# Minibinder variants against a leucine-rich melanocyte differentiation-associated protein-like target

The target was a leucine-rich melanocyte differentiation-associated protein-like sequence from Bilateria, possibly a single domain.

Target sequence: MFPSLVFGEGIVPQISLAYNELTEIPADFHKHQDSLEILDLSHNKISSLLPLMDFKRLNTLILDNNGLTSHVKFPPLPSLHTLWVNHNNITNLSVFIETVAKCFPNLRFLSMMNNEAAPSYFNGGTVPQYLDYRQYVISRLAKLETLDDRPISKDQREEAERIYGRRQSEDNKGKKKKSSRKKSAQHMENRR

Starting binder sequence: MTEQEKGALAIKYMKQFNEYTSAMNQALWAINAKKKGEDYDPDEVQEKLDFLLEESAEFKDKVDEGLKNDDFDLAKETLEEAFELLRMVQ

The predicted pose of the binder on its target:
């Protein structure tokens, strides 16, 4: 365990619990909930993260090598800016990213390399599959600045939002226009 | 070294390993694109190779030789070997 910056309390409080075979956050960890900013839980077997819901200052969460699946449950953590989930068992991209978008609306840095859901040279992913993955994630995480240690350029974000935002905007226009009349007509669901 | 300093150093090494993993993907995909005659950004590839191999002239020379001679297997295998050695140090 790495103690937070107790000796230099003017620096970012951080704790590492790596390599402890944990399945859940230790019960006495709530004593850190008002101050902890960086938590390293890498190389554990974490199955429940909901106890972190009261950690209002937590901005960085490292969960590499935990066997997490796409259906991992997170508490809402609006202060979280950095999430690492490398080397897990995330297989369904949309399930995972929708959860991340809901729980971490201010996320700036995401790393999810070495998961089946993140195409790579090493898992047989192709460049087109990787580009589609990247565009999807960028479009769903509005404040993301870096994905898998590659900075997101303004052009990349504009392109991702053009591809996924244009499709969404056209769907919304159709729904709004037909929804105001459609609650009596029920037509749009058949056309999507 | 204090426990706090060990923790900060471990996180720094994890960040560095993330950087190497990302660069390896890009370099290996670019080498495959070059082999197939597909588009790739040669300046970005060179930047990733320089980053991955900056501390080993032997590996860099082998990769450069492979690319010069269109021996794409040599270039890729050399990069994979360098990455494996880096992983063993982490």
């Amino acid at each position: 365990m790495f103690p937070s910056l107790v000796f230099g309390e003017g620096i970012v409080p951080q704790i590492s619990l790596a390599y402890n075979e944990l399945t859940e956050i230790p019960a006495d960890f709530h004593k850190h909930q008002d101050s902890l900013e960086i938590l390293d839980l890498s190389h554990n077997k974490i199955s429940s993260l909901l106890p972190l819901m009261d950690f209002k200052r937590l901005n960085t969460l490292i969960l590499d090598n935990n066997g997490l699946t796409s259906h991992v449950k997170f508490p809402p953590l609006p202060s979280l800016h950095t999430l690492w989930v490398n080397h897990n068992n995330i297989t369904n991209l949309s399930v995972f990213i929708e959860t991340v978008a809901k729980c971490f609306p201010n996320l700036r840095f995401l790393s999810m390399m070495n998961n089946e859901a993140a195409p790579s040279y090493f898992n047989g992913g192709t460049v087109p599959q990787y580009l589609d993955y990247r565009q999807y994630v960028i479009s769903r995480l509005a404040k993301l600045e870096t994905l898998d240690d590659r900075p997101i350029s303004k052009d990349q974000r504009e392109e991702a939002e053009r591809i996924y935002g244009r499709r969404q905007s056209e769907d919304n226009k159709g729904k709004k226009k037909k929804s105001s009349r459609k609650k009596s007509a029920q037509h749009m669901e058949n056309r999507r | 070294m204090t426990e706090q300093e060990k923790g900060a150093l471990a996180i720094k090494y994890m960040k560095q390993f993330n950087e190497y993993t990302s660069a390896m993907n890009q370099a290996l995909w670019a080498i495959n694109a070059k082999k197939k005659g597909e588009d790739y950004d040669p300046d970005e590839v060179q930047e990733k190779l320089d980053f991955l191999l900056e501390e080993s002239a032997e590996f860099k020379d082998k990769v450069d030789e492979g690319l010069k001679n269109d021996d794409f297997d040599l270039a890729k295998e050399t990069l994979e070997e360098a990455f494996e050695l880096l992983r063993m140090v982490q």

All structures and outcomes below are model predictions, and none was tested experimentally.

## Central helix 1 and the surrounding scaffold

Against the starting design, the binder swaps E19->K and E44->D were predicted to leave binding about unchanged. In helix 1, E19 had lain against the like-charged target D149, and lysine kept that contact without the repulsion. In helix 2, the shorter D44 lost the salt bridge to target R150, and the pose shifted. A gain and a loss may have cancelled. The starting design remained the running best.

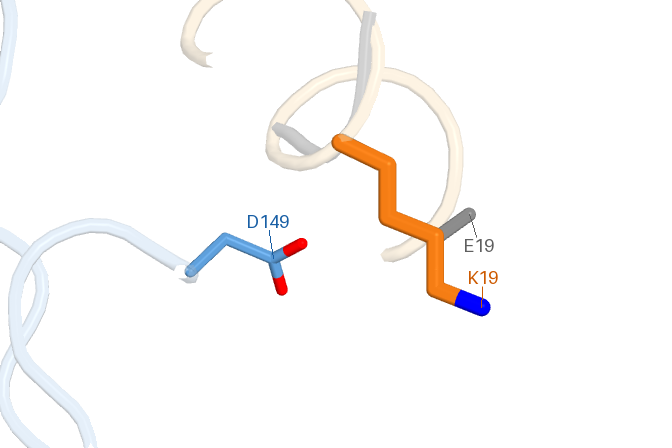
E19->K near target D149, with the old side chain in gray, the new one in orange and target residues in blue. These views use one predicted model apiece and draw its polar contacts as dashes; the text follows the consensus of the predictions, so the two can differ.

The variant with A10->G in helix 1 and A75->V and E84->A in helix 3 was expected to bind far more tightly than the running best. None of these positions held a steady target contact before or after. The pose shifted, however: binder E80 gained a hydrogen bond to target Y121 and binder F83 settled against target F122, while binder M14 left target D64. The benefit was probably indirect and could not be assigned to one swap. All three were carried forward.

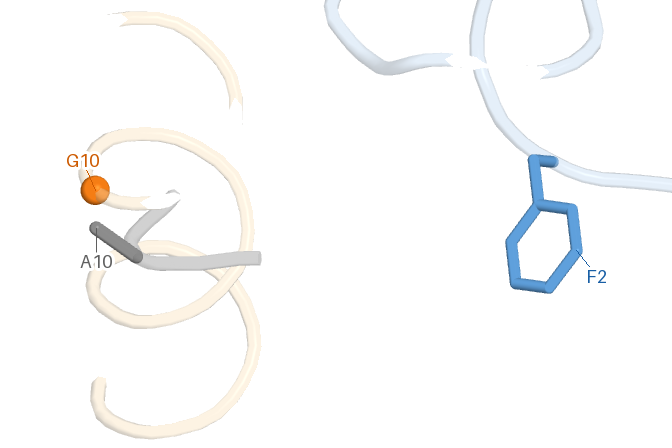
A10->G, shown with target F2.

Introduced into this binder, K12->M and D39->A were a large predicted setback. M12 in helix 1 only grazed target F2, and loop position 39 had no steady contact in either form. Binder E80 lost its hydrogen bond to target Y121, but the contacts did little to explain so large a drop. Neither swap was kept.

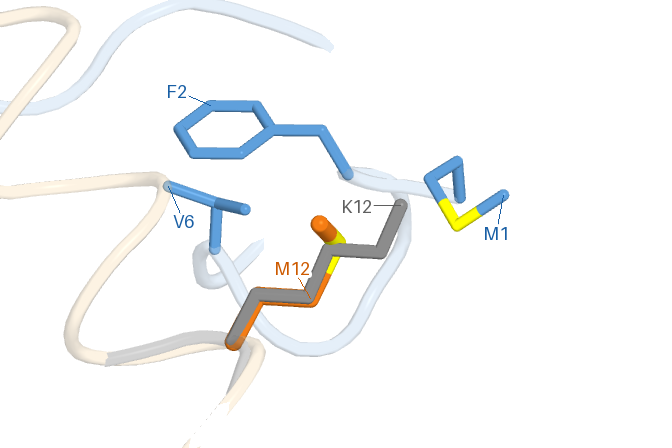
K12->M, shown with target M1, F2 and V6.

## The far end of helix 1 and the target's Y121 loop

Relative to the running best, L28->E, N32->D and E44->H made the modelled interaction much weaker. Binder L28 had rested on target Y121 and F122, whereas glutamate retained only Y121. D32, like the asparagine, only brushed Y121, and H44 replaced the salt bridge to target R150 with a hydrogen bond and packing. In the shifted pose, binder K48 paired with target D149, but binder E19, E80 and F83 lost their contacts. Placing carboxylates beside an aromatic patch plausibly contributed, and the variant was dropped.

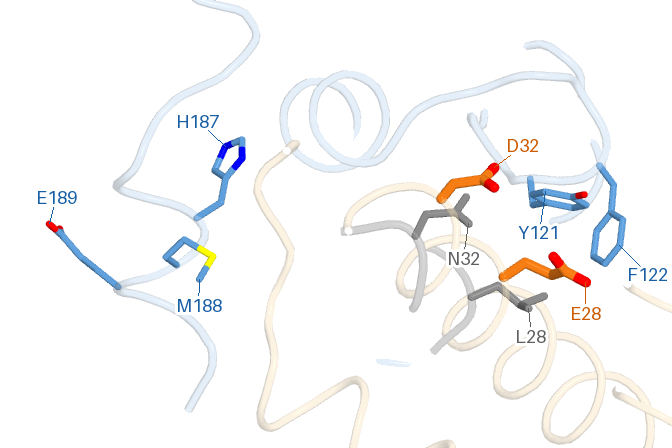
L28->E and N32->D, shown with target Y121, F122 and H187 to E189.

Against the running best, M24->L and N32->R were predicted to give a poorer binder. L24 lay against target F122 as methionine had, and the longer R32 made fuller contact with target Y121. Binder E80 and F83, however, lost their hold on those same rings, which may have outweighed the added packing. The swaps were not retained.

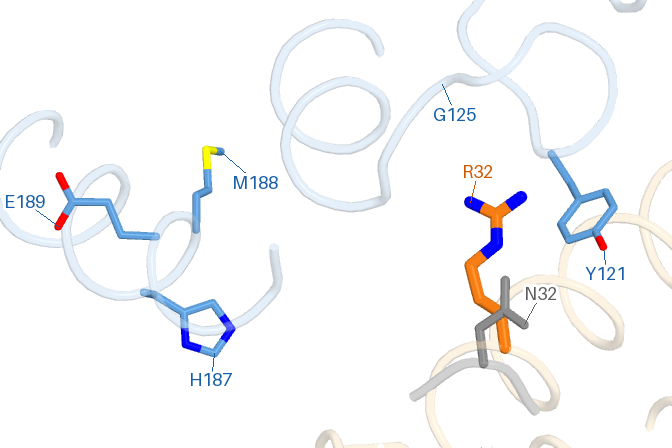
N32->R, shown with target Y121, G125 and H187 to E189.

One would have expected the variant with W29->V and D39->T to bind much more weakly than the running best. Binder W29 had nestled among target P119, S120, Y121, G125, T126, V127 and Y130 and hydrogen-bonded to the G125 backbone. Valine, small and lacking a side-chain donor, reached only V127, while loop position 39 still made no steady contact. The pose moved, bringing binder T21 onto target F122 but separating binder N18 from target N86 and binder L28 from F122. Loss of the indole was the likeliest cause, and the variant was discarded.

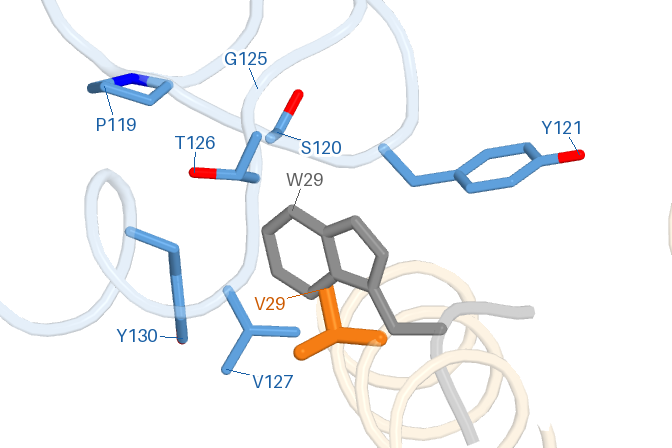
W29->V, shown with target P119 to Y121, G125 to V127 and Y130.

## Helix 1 across target W84, N86 and D149

In this binder, E5->L and K15->E amounted to a major setback for predicted binding. Position 5 had no steady contact either way, and E15 lay on target W84 as lysine had. Binder I11 left target I62 and binder E19 left target D149. Binder S22 switched its hydrogen bond from the target D148 backbone to D149, and binder M14 regained target D64. An extra negative charge near this acidic loop may have been unfavorable. Neither swap was kept.

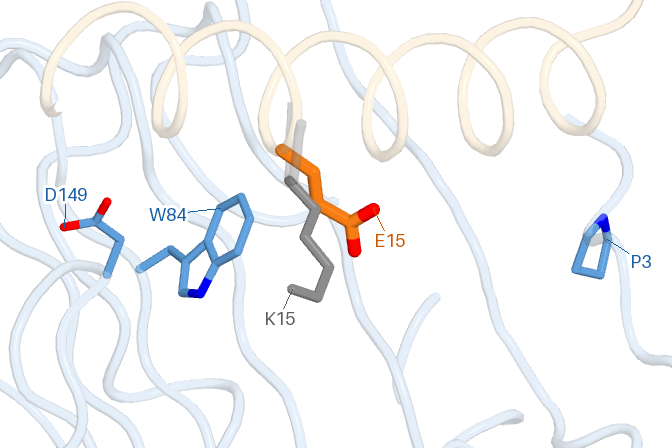
K15->E, shown with target P3, W84 and D149.

Relative to the running best, N18->F and S22->P made the predicted interaction far weaker. Binder N18 had hydrogen-bonded to target N86 and touched target M113, and binder S22 had bonded to the target D148 backbone. The variant could not be placed reliably on the target, so its contacts were unknown. Neither new side chain could form those bonds, and a mid-helix proline may also have distorted helix 1. The variant was dropped.

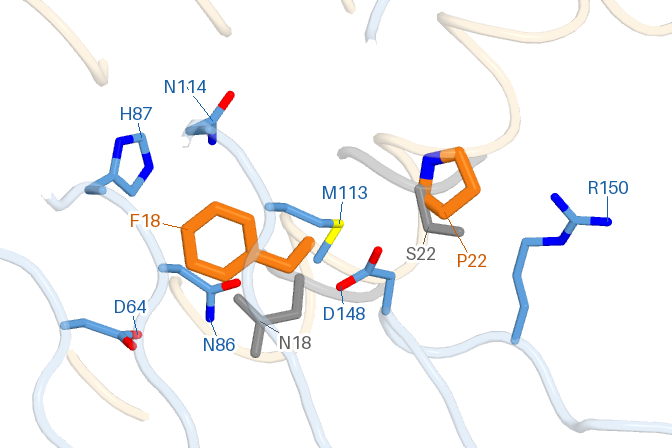
N18->F and S22->P, shown with target residues including N86, M113, D148 and R150.

Against the running best, N18->Q, E19->D and L28->F were predicted to yield a much poorer binder. The longer Q18 touched target W84 and M113 but lost the hydrogen bond to target N86. D19 remained beside the like-charged target D149, and F28 still contacted target Y121 and F122. In the shifted pose, binder K15 formed a salt bridge with D149, but binder W29 left target P119, and binder E80 and F83 disengaged. Side-chain length may have mattered at position 18, although the swaps were not separated. None was retained.

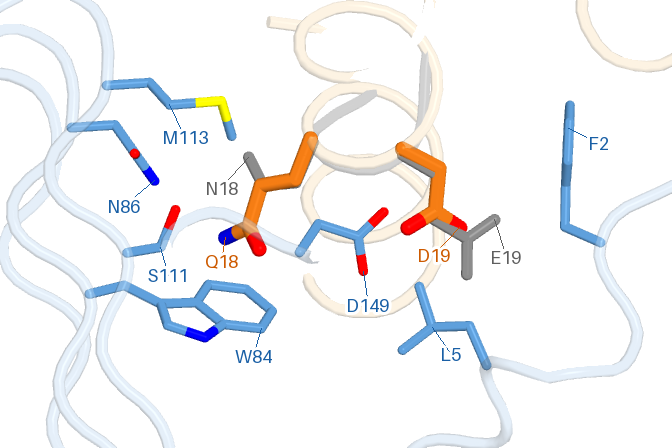
N18->Q and E19->D, shown with target residues including W84, N86, M113 and D149.

The variant with N18->A and L28->F was expected to bind far more weakly than the running best. Alanine touched target W84 but gave up both the bond to target N86 and the packing on target M113. F28 kept leucine's aromatic partners, and the pose shifted to return binder M14 to target D64. The result again suggested a role for the asparagine, though F28 could have shared the blame. The running best stood.

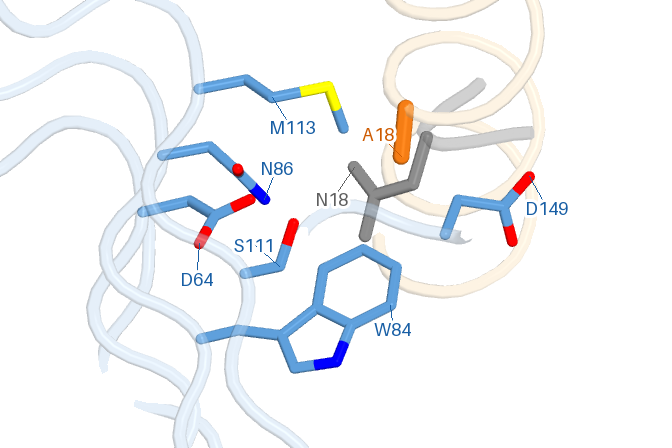
N18->A, shown with target residues including W84, N86 and M113.

## The flanks of the interface

Introduced into this binder, Q4->S and D39->E were a predicted setback. Near the start of helix 1, Q4 had lightly touched target I11, V12 and Q14, whereas the shorter serine had no steady partner. Neither did loop position 39, before or after. Binder E80 lost its bond to target Y121, but these small changes did not clearly explain the decline. The swaps were not kept.

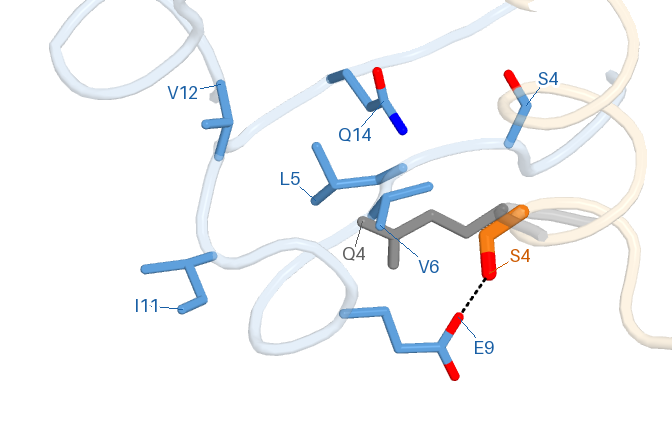
Q4->S, shown with target residues including I11, V12 and Q14.

Relative to the running best, G7->P and L28->F made the computed interaction much weaker. Binder G7 had only skimmed target S16, while proline pressed against target Q14 and S16. F28 again lay on target Y121 and F122. The pose shifted, binder I11 left target D40, and binder E80 and F83 lost their contacts. Proline may have strained the helix, or the bulkier F28 may have displaced its neighbors. The variant was discarded.

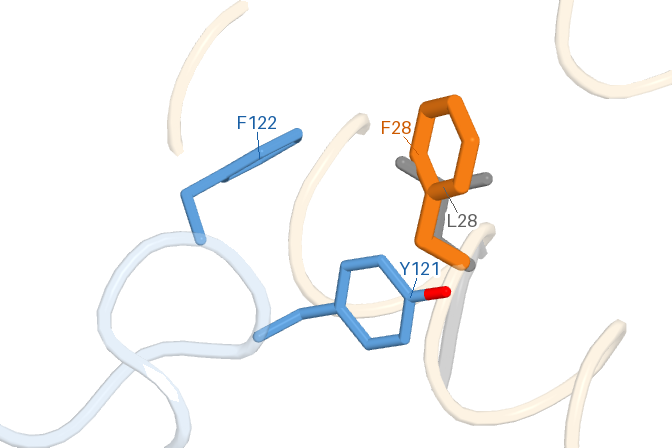
L28->F, shown with target Y121 and F122.

Against the running best, E5->Q and M24->H were predicted to give a far better binder. Position 5 lost a negative charge but still made no steady contact, and H24 replaced methionine against target F122, possibly allowing ring-to-ring packing. In the new pose, binder N32 met target Y121, while L53 and K60 of binder helix 2 reached target F122 and H87, respectively. Binder M14 left target I62, and binder Q26 and E80 lost their hydrogen bonds to target R150 and Y121. Greater involvement of helix 2 may have explained the gain, but neither swap was tested alone. Both entered the running best.

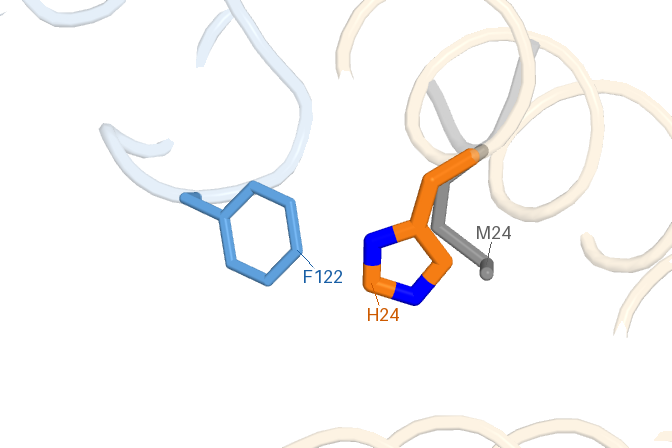
M24->H, shown with target F122.

One would have expected the variant with A8->P and K15->R to bind much more weakly than this new running best. P8, like alanine, only grazed target Q14, and R15 added target L5 to its contact with target W84. The pose shifted, restoring binder M14 to target I62 and the bond from binder Q26 to target R150. Meanwhile binder L53 and K60 disengaged, and binder D64 lost a backbone hydrogen bond with target Y19. A proline in helix 1 may have altered how helix 2 met the target. Neither swap was kept.

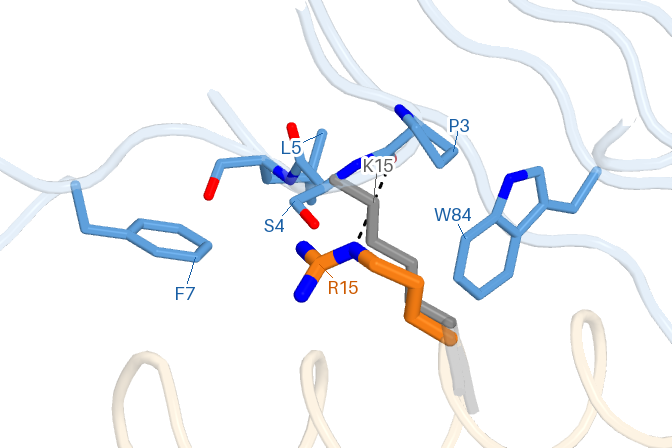
K15->R, shown with target residues including L5 and W84.

In this binder, Q26->L, V45->I and F51->Y were a large setback for predicted binding. L26 lay against target R150 as glutamine had, but offered no polar group to that charged neighbor. Positions 45 and 51 in helix 2 had no steady target contact in either form. As the pose moved, binder M14 regained target I62, but binder N32, L53 and K60 lost their contacts. Altered packing within the binder was a possible cause, and the variant was dropped.

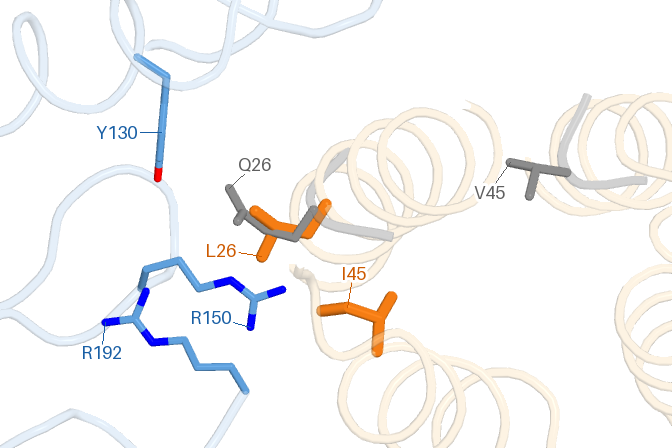
Q26->L and V45->I, shown with target Y130, R150 and R192.

## The interface as a whole

The best design overall carried E5->Q, A10->G, M24->H, A75->V and E84->A. It was predicted to bind far better than the starting design, with a confidently modelled interface.

Final binder sequence: MTEQQKGALGIKYMKQFNEYTSAHNQALWAINAKKKGEDYDPDEVQEKLDFLLEESAEFKDKVDEGLKNDDFDLVKETLEEAFALLRMVQ

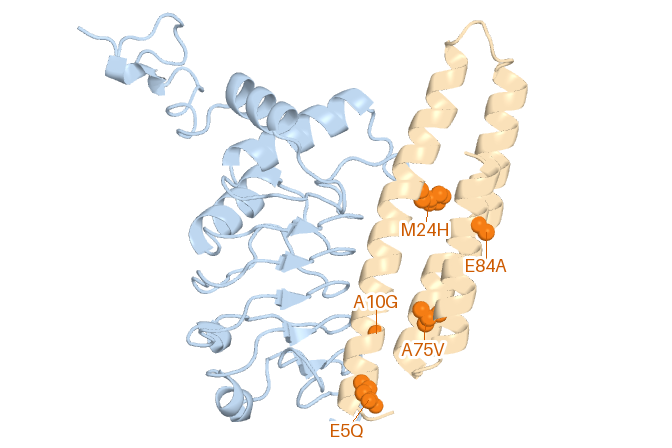
The final complex, with the target in pale blue, the binder in pale orange and side chains that differ from the start as orange spheres.

The predictions favored an unbroken helix 1 with a large, hydrogen-bonding aromatic, W29, lodged among the target residues from P119 to Y130. Beside it, binder H24, L28 and N32 covered target Y121 and F122, combining a ring, a moderately sized aliphatic side chain and a neutral amide. Short polar side chains suited the middle, with binder N18 bonding to target N86, S22 to the target D148 backbone and N25 to the target Y121 backbone. Binder I11 supplied hydrophobic packing on target I62, and binder M14 and K15 laid long side chains on target W84. Helix 2 extended the surface, with binder L53 on target F122, K60 on target H87, and D64, L67 and K68 around target Y19.

The predictions argued against prolines in helix 1, a small residue at binder position 29, any tested replacement of N18, acidic residues at 15, 28 or 32, and phenylalanine at 28. Each was tested only alongside other swaps, so these cautions remained inferences. Individual bonds, such as that from binder E80 to target Y121, appeared dispensable. The favored designs preserved the central helix 1 contacts while engaging a neighboring helix, and most of their swaps lay at positions with no steady target contact.